The surface this binder covers is mostly helical, with methionine, isoleucine, leucine and tyrosine side chains lying among glutamates and histidines. It belongs to subunit IIA of a PTS lactose/cellobiose transporter from Bacillota, and the binder is a 124-residue nanobody. Every structure and effect described here comes from computational prediction of the interface, not from measurement.

Target sequence: MNEKDAEKAMELIYIAGNAKSIALQAIMLAEGGKIKEAREKYKESKEELHKAHEIQTGLLNREVNGETIEKTILLIHAQDHFMSASTVIELTERFIKIYENK

Starting nanobody: QVQLVESGGGLVQPGGSLRLSCVASGFTLSEYDMLVMGWFRQAPGKEREGLSLIIVNRGGITSYSDSVKGRFTISRDNAKNTVYLQMNSLKPEDTAVYYCVAYLFKNGKKTTYWGQGTQVTVSS

Predicted complex (target, then binder):
Amino acid sequence: MNEKDAEKAMELIYIAGNAKSIALQAIMLAEGGKIKEAREKYKESKEELHKAHEIQTGLLNREVNGETIEKTILLIHAQDHFMSASTVIELTERFIKIYENK
Amino acid sequence: QVQLVESGGGLVQPGGSLRLSCVASGFTLSEYDMLVMGWFRQAPGKEREGLSLIIVNRGGITSYSDSVKGRFTISRDNAKNTVYLQMNSLKPEDTAVYYCVAYLFKNGKKTTYWGQGTQVTVSS
């Protein structure tokens, strides 16, 4: 596995994990009635997820262009983290709306 | 100061085994959001290639390159702040300098530390 691909996988795990954490914090703020703060955290979570998405898109573009990317367990784990974060963030706005309408 | 010190390299016959050790110092595991350790190697005239990595403070996920899968095993001893690479069924193509690496993630930043390397030579 080349050094750059390993680093991209590790960065994807880390950044996606951060995005998910920020989104969960947004939900907790909304549970506490702090809707404006929750929406600010939600925006921050989307910005962090966008960084992770850029890494994932970069890997996909290389494979589409005919490069073979070694599919290690580290890379598979990174995709799991990205999808987990994306799912939580998709739900975060819905949770904020629920608490905002209380 | 973070330091990584490799040991266990040497000369071995094809089909033989070696166990590399990497002792880390200068940090504690709890200081970092994510910490990855592992092994790279570099043969003369080639780019450095990753062999095995382990995420040491998030459940111990291990990863191997296809070139060493089934022959090499990474492990760690938390009490000694040490990672190991057990290398079995060694081939002349495994001849290289083997480097320990640590990737330390905290507060949105990655810091990378490399050991000095240990020579492994597989020859008749």
């Amino acid at each position: 596995m080349n050094e750059k691909d390993a680093e991209k996988a590790m960065e994807l795990i880390y950044i996606a994990g951060n995005a998910k954490s920020i989104a969960l914090q947004a939900i907790m703020l909304a549970e506490g009635g702090k809707i404006k703060e929750a929406r600010e955290k939600y925006k921050e979570s989307k910005e962090e997820l966008h960084k992770a998405h850029e890494i994932q898109t970069g890997l996909l573009n290389r494979e589409v262009n005919g490069e073979t990317i070694e599919k290690t367990i580290l890379l598979i784990h990174a995709q799991d983290h990205f999808m987990s974060a994306s799912t939580v963030i998709e739900l975060t706005e819905r949770f904020i709306k629920i608490y905002e309408n209380k | 100061q973070v330091q990584l010190v490799e040991s266990g390299g040497g000369l071995v016959q094809p089909g033989g085994s070696l166990r590399l050790s990497c002792v880390a110092s200068g940090f504690t595991l709890s200081e970092y959001d994510m910490l990855v350790m592992g092994w790279f190697r570099q043969a003369p005239g080639k780019e450095r290639e990753g062999l095995s990595l382990i995420i040491v403070n998030r459940g111990g996920i291990t990863s191997y390159s296809d070139s060493v899968k089934g022959r090499f095993t990474i492990s760690r001893d938390n009490a000694k702040n040490t990672v190991y690479l057990q290398m079995n069924s060694l081939k002349p193509e495994d001849t290289a300098v083997y480097y320990c690496v640590a990737y330390l993630f905290k507060n949105g930043k990655k810091t990378t530390y490399w050991g000095q390397g240990t020579q492994v030579t597989v020859s008749s």

Numbering runs sequentially along each chain and follows no antibody scheme. At the start, binder residues Met34, Val36, Leu53, Tyr103 and Phe105 gather around target Met10, while CDR1 and CDR3 both meet target Tyr14. Each mutant is made from the current lead, the best design so far, and compared with it. All changes are in the binder, and the target's residues are marked as such.

Does changing Arg58 to Glu and Gly108 to Arg compromise binding?

No, it is predicted to strengthen it, and this mutant becomes the current lead. In CDR2, Arg58 only grazes target Ile13 and Tyr14, whereas Glu58 hydrogen-bonds to target His77 and His81, whose rings are natural partners for a carboxylate. In CDR3, Arg108 keeps the glycine's backbone hydrogen bond to target Tyr14 and adds a salt bridge to target Glu48, despite the like charge of target Lys51 nearby. Either change could account for the gain.

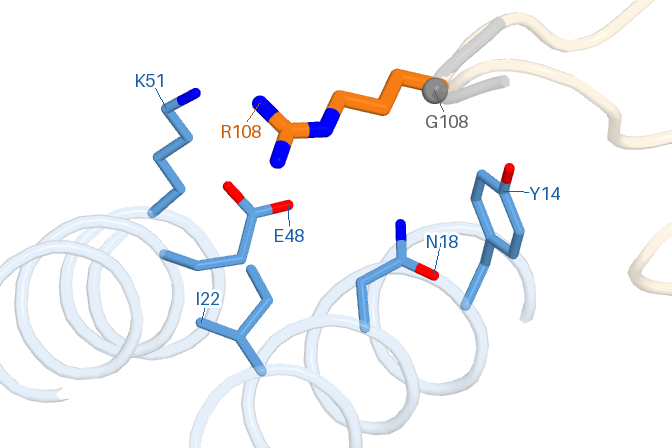
Gly108 to Arg, with the old residue in gray, the new in orange, and target residues including Tyr14, Glu48 and Lys51 in blue. Here and below, any dashes link polar atoms that lie close in one sampled model; a bond that most other predictions lack is treated as absent in the text.

Were the binder to carry Glu58 to Arg, Leu104 to Val and Lys110 to Arg, how would it fare?

Worse than the current lead, by prediction. Arginine at 58 gives up the hydrogen bonds to the target histidines, which is the likeliest cost. In CDR3, position 104 has no steady contact either way, and Arg110 retains the lysine's salt bridges to target Glu7 and Glu11.

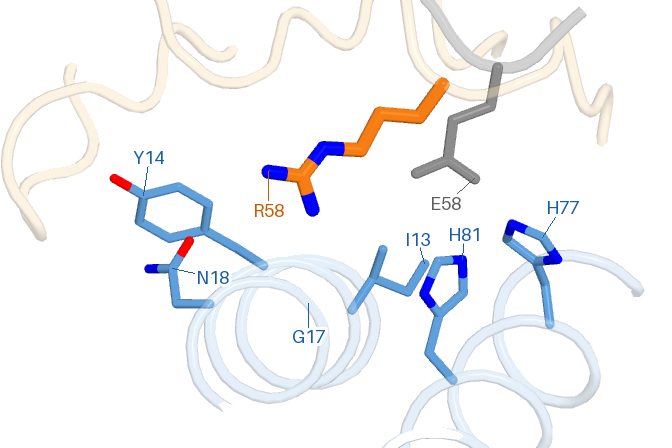
Glu58 to Arg, shown with target Ile13, Tyr14, His77 and His81.

Do Ile55 to Leu, Tyr103 to Trp and Thr112 to Lys raise, lower or preserve binding?

They raise predicted binding, and all three are carried forward. In CDR3, Trp103 rests against target Glu7 and Met10 as the tyrosine does, and adds a hydrogen bond to that glutamate. Thr112 has no lasting contact, but the longer, positive Lys112 forms salt bridges with target Glu3 and Glu7. In CDR2, either residue at 55 lies against target Leu74. A better match to the acidic patch probably explains the gain, though no change is tested alone.

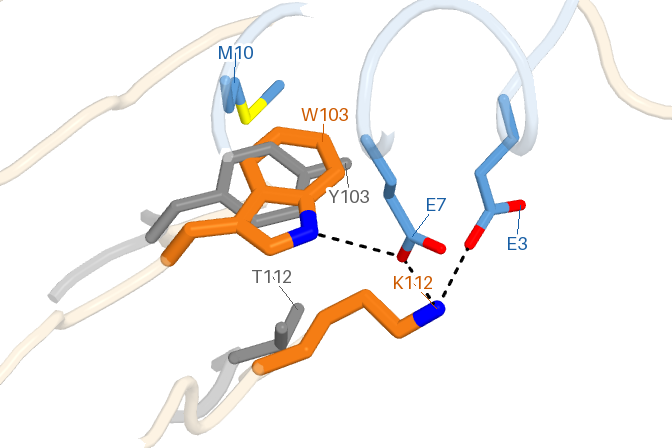
Tyr103 to Trp and Thr112 to Lys, with target Glu3, Glu7 and Met10.

Would a mutant with Val36 to Met, Phe105 to Met and Arg108 to Val bind less well than the current lead?

Yes, it is expected to bind far less well. The Phe105 ring in CDR3 spans target Met10, Glu11 and Tyr14, while methionine reaches only the tyrosine. Val108 keeps the backbone hydrogen bond but cannot form the salt bridge to target Glu48. In CDR1, the larger Met36 extends to target Ala6 and Leu74, yet binder Leu53 and Leu55 lose their respective contacts with target Met10 and Leu74, perhaps through crowding. The salt bridge from binder Arg48 to target Glu3 also disappears.

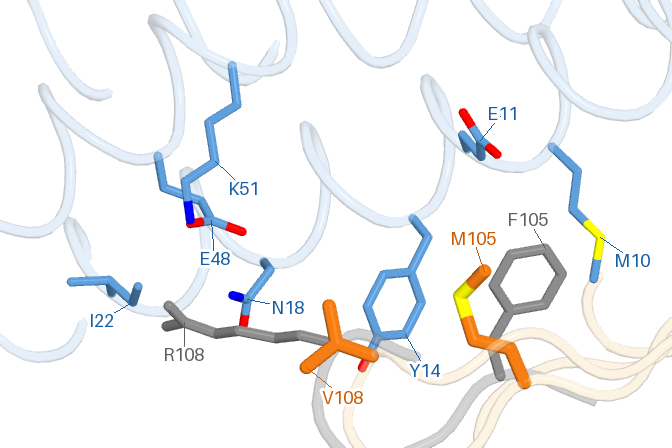
Arg108 to Val and Phe105 to Met, with target Met10, Glu11, Tyr14 and Glu48.

How does a mutant with Asp33 to Val, Met34 to Val and Lys110 to Tyr stack up against the current lead?

It falls far behind in predicted binding. It cannot be placed reliably on the target, so only the old contacts offer clues. In CDR1, Asp33 hydrogen-bonds to target Tyr14, and Met34 lies across target Met10, Ile13 and Tyr14. Valine has neither the polar group of the one nor the reach of the other, and tyrosine lacks the charge behind the salt bridges of Lys110.

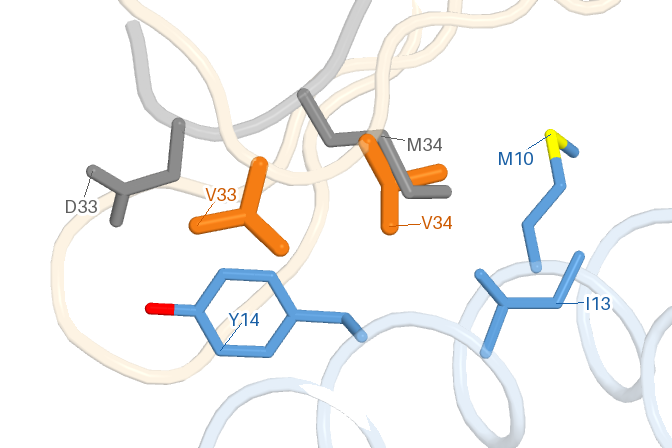
Met34 to Val and Asp33 to Val, with target Met10, Ile13 and Tyr14.

What do Thr62 to Leu and Phe105 to His do to the interaction?

They loosen the modelled interaction greatly, leaving no trustworthy arrangement of the complex. Thr62 in CDR2 only brushes target Ile73, so suspicion falls mainly on position 105. Histidine is smaller and more polar than phenylalanine and may cover target Met10 and Tyr14 poorly, although harm from Leu62 cannot be excluded.

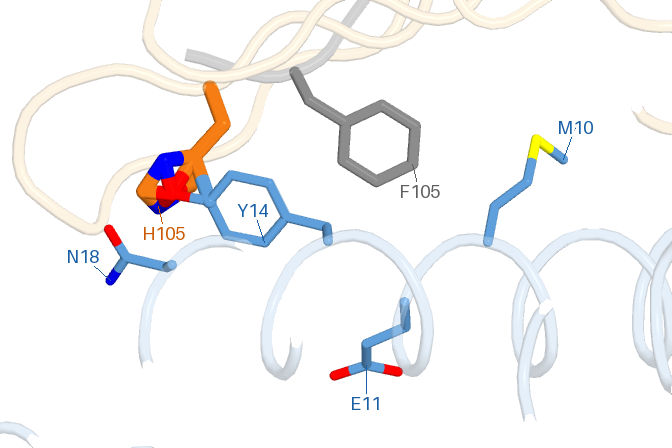
Phe105 to His, with target Met10, Glu11, Tyr14 and Asn18.

Is binding compromised by Leu55 to Phe, Thr62 to Gln and Asn107 to Gly?

No, predicted binding is about the same, and the current lead stays. Phe55 touches target Ile13 and His77 as well as Leu74. That gain may be offset, since binder Met34 leaves target Ile13, binder Leu53 leaves target Met10, and binder Glu58 loses its hydrogen bond to target His77. Position 62 remains marginal. In CDR3, position 107 bonds to target Tyr14 through its backbone, which glycine still supplies.

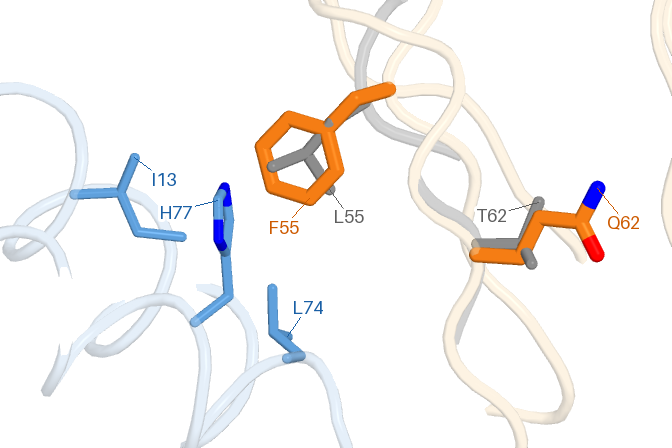
Leu55 to Phe and Thr62 to Gln, with target Ile13, Leu74 and His77.

With Met34 to Phe, Trp103 to Ile and Phe105 to Leu, how would the binder fare?

Far worse than the current lead, the prediction says, and its position on the target becomes uncertain. The replaced residues all press on target Met10. Putting a rigid ring in place of flexible methionine while shrinking the CDR3 aromatics plausibly spoils that fit, even though every replacement is hydrophobic.

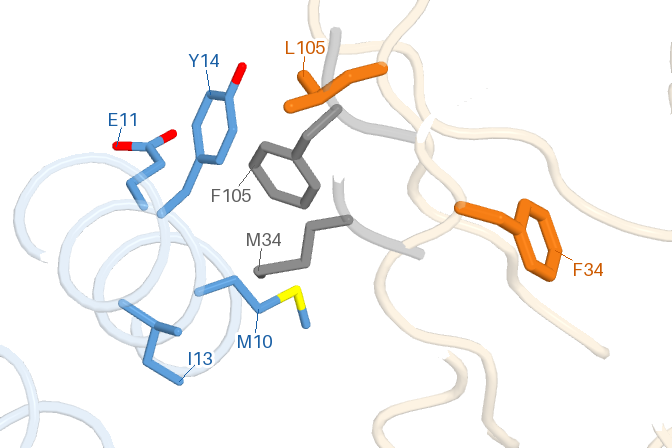
Met34 to Phe and Phe105 to Leu, laid onto the earlier design's pose, with target Met10, Glu11, Ile13 and Tyr14.

Is binding raised, lowered or preserved by Leu53 to Val, Glu58 to Arg and Phe105 to Pro?

Computed binding is sharply lowered, and no dependable complex emerges. Leu53 in CDR2 contacts target Met1 and Met10, which the shorter valine may not reach. The mutant also removes the carboxylate facing the target histidines and trades the aromatic ring at 105 for a proline that could distort CDR3. Any of these may contribute.

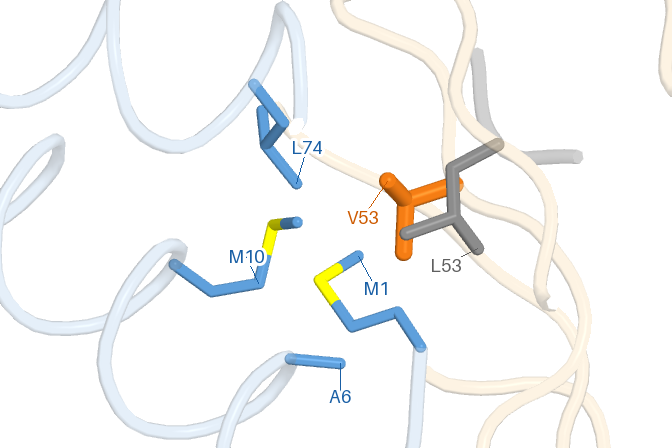
Leu53 to Val, with target Met1, Ala6, Met10 and Leu74.

Would Glu58 to Leu with Lys106 to Pro make the nanobody bind less well?

Yes, far less well in the prediction, with a placement too doubtful to read contacts from. A leucine side chain cannot hydrogen-bond to target His77 and His81. Lys106 in CDR3 hardly meets target Tyr14, but proline restricts the backbone and might displace its binder neighbours Phe105 and Asn107.

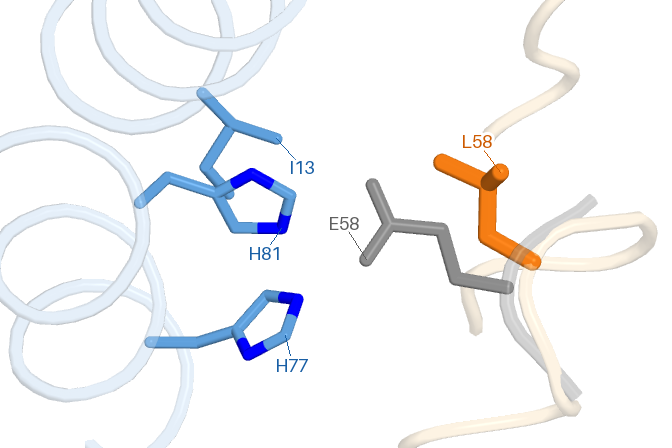
Glu58 to Leu, laid onto the earlier design's pose, with target Ile13, His77 and His81.

Where does a mutant with Leu29 to Val and Thr111 to Tyr stand against the current lead?

Ahead of it on predicted binding, so both changes are kept. Neither position 29 in CDR1 nor position 111 in CDR3 has a steady target contact, before or after. A hydrogen bond appears elsewhere, between binder framework Ser65 and target Glu70. The effect may be indirect, as contacts at the changed positions do not explain it.

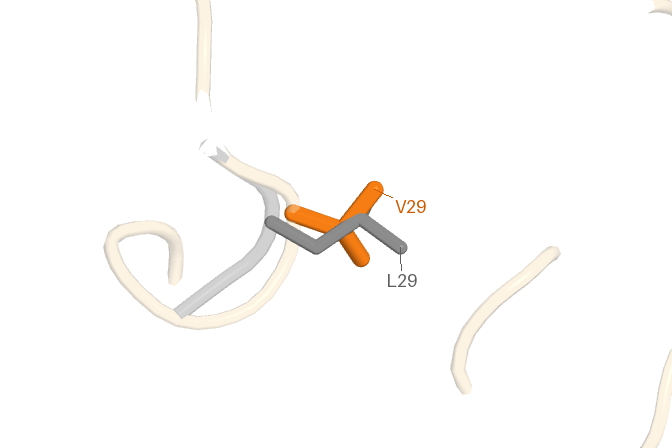
Leu29 to Val, with no target residue close enough to be drawn.

What happens to the interaction with Glu58 to Arg, Trp103 to Tyr and Lys112 to Thr?

It is predicted to become much looser. These returns to the starting residues remove the hydrogen bonds from 58 to the target histidines, the hold of 103 on target Glu7, and the salt bridges from 112 to target Glu3 and Glu7. Binder Ser65 loses its hydrogen bond too. Tyr103 still touches target Met10, which suggests that the polar contacts matter as a group.

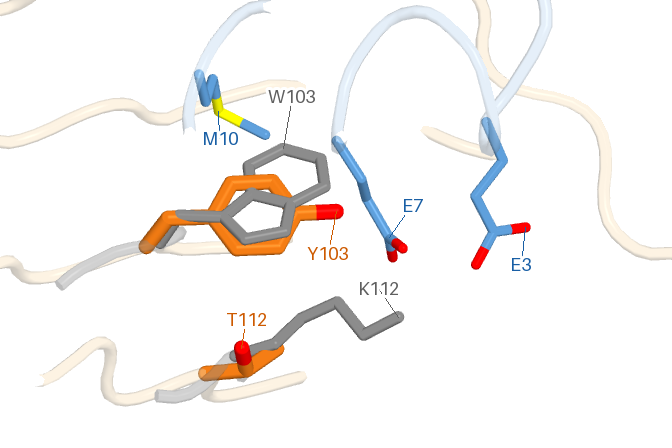
Trp103 to Tyr and Lys112 to Thr, with target Glu3, Glu7 and Met10.

Do Val36 to Ile and Glu58 to Leu compromise binding?

Yes, modelled binding is weaker. Ile36 sits against target Met10 as valine does, but Leu58 merely skims target Ile13 and makes no bonds to the histidines. That is the more likely cause, although the bond from binder Ser65 to target Glu70 is also missing.

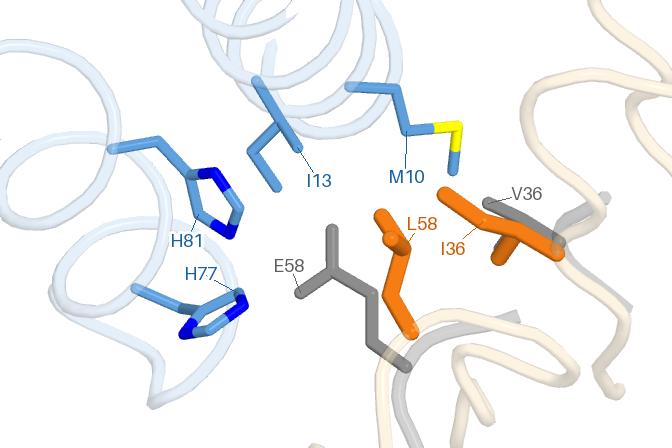
Glu58 to Leu and Val36 to Ile, with target Met10, Ile13, His77 and His81.

Were the binder to carry Asp33 to Tyr and Asn107 to Gln, how would it compare with the current lead?

It is expected to do worse. Tyr33 lies against target Tyr14 and Gly17 and hydrogen-bonds to the glycine's backbone. However, the aspartate's hydrogen bond to target Tyr14 is gone, and binder Met34 loses contact with that ring. Gln107 preserves the backbone bond, so a poorer CDR1 grip on the tyrosine seems the better explanation.

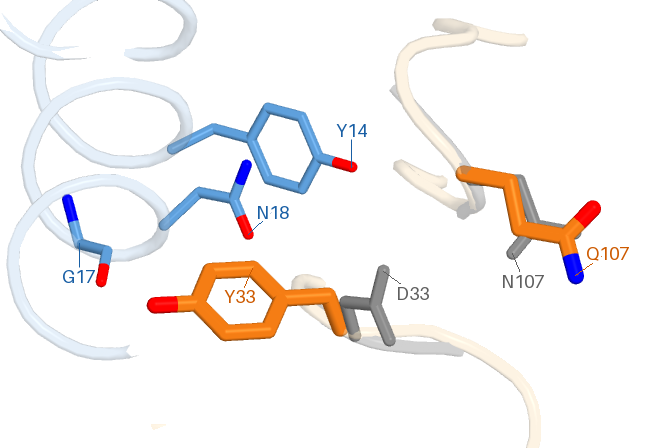
Asp33 to Tyr and Asn107 to Gln, with target Tyr14, Gly17 and Asn18.

Does combining Asp33 to Glu with Phe105 to Asn raise, lower or preserve binding?

It lowers predicted binding steeply, and the nanobody finds no convincing position. Glu33 keeps the charge but may be too long for the same hydrogen bond to target Tyr14. Small, polar Asn105 is the more drastic change, removing the broad face that covers target Met10 and Tyr14.

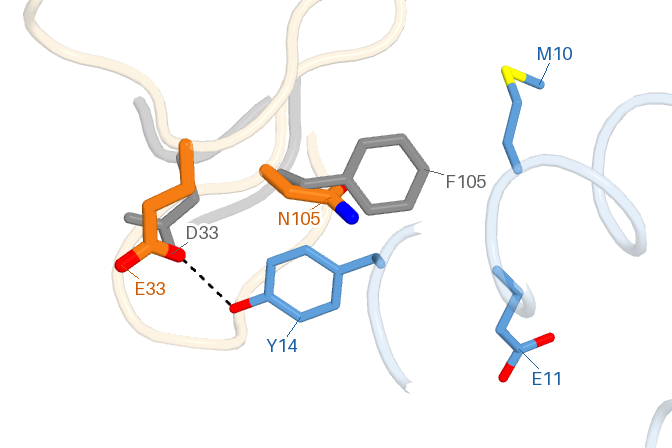
Phe105 to Asn and Asp33 to Glu, with target Met10, Glu11 and Tyr14.

Would a mutant with Phe105 to Ile and Lys112 to Asn bind less well than the current lead?

Yes, computed binding is much weaker, and the geometry of the complex is unsettled. Isoleucine is hydrophobic, but its branched shape is probably a poor substitute for a flat ring. Neutral Asn112 also cannot form salt bridges with target Glu3 and Glu7.

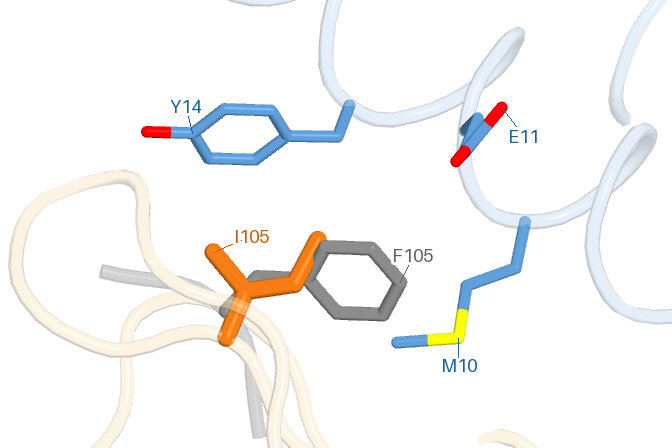
Phe105 to Ile, with target Met10, Glu11 and Tyr14.

How does a mutant with Trp103 to Tyr, Lys106 to Pro and Lys110 to Arg stack up?

It is predicted to trail the current lead by a wide margin. Tyr103 stays against target Glu7 and Met10 but lacks the hydrogen bond. Arg110 makes no steady contact, binder Asn107 loses its backbone bond to target Tyr14, and binder Leu53 leaves target Met10. Since Arg110 does form salt bridges in an earlier mutant, its failure here may reflect a loop reshaped by Pro106, which itself has no stable contact.

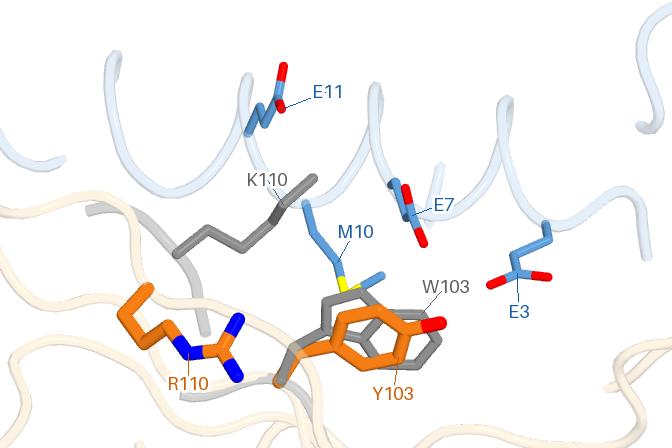
Trp103 to Tyr and Lys110 to Arg, with target Glu3, Glu7, Met10 and Glu11.

Which design comes out best overall?

It is the one carrying Leu29 to Val, Ile55 to Leu, Arg58 to Glu, Tyr103 to Trp, Gly108 to Arg, Thr111 to Tyr and Thr112 to Lys. Its interface is confidently modelled, and it is predicted to bind far better than the starting nanobody.

Final sequence: QVQLVESGGGLVQPGGSLRLSCVASGFTVSEYDMLVMGWFRQAPGKEREGLSLILVNEGGITSYSDSVKGRFTISRDNAKNTVYLQMNSLKPEDTAVYYCVAWLFKNRKKYKYWGQGTQVTVSS

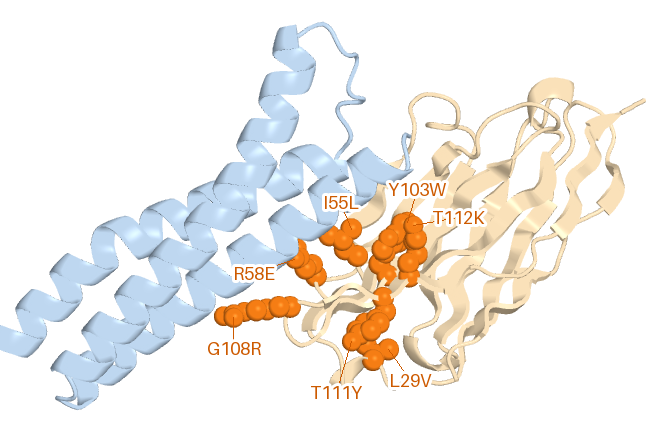
The final complex, with the target in pale blue, the binder in pale orange and the side chains that differ from the start as orange spheres.

What does this target want from a binder?

The predictions favor a closely fitted hydrophobic center over target Met10, supplied by binder Met34, Val36, Leu53, Trp103 and Phe105. Target Tyr14 is held by binder Met34 and Phe105, the short acidic Asp33, and the backbone at 107 and 108. Every mutant lacking Phe105 does far worse, though each carries other changes too.

Around that center, they favor complementary polar groups: glutamate at 58 for target His77 and His81, lysines at 110 and 112 for the patch of target Glu3, Glu7 and Glu11, tryptophan at 103 to hydrogen-bond to target Glu7, and arginine at 108 for target Glu48. Binder Val29 and Tyr111 are favored as a pair, for unclear reasons.

With the caution that no change is tested alone, the predictions argue against arginine or leucine at 58, smaller side chains at 103 and 105, neutral residues at 110 and 112, proline within this stretch of CDR3, and replacements at 33 and 34 that disturb the fit around target Tyr14.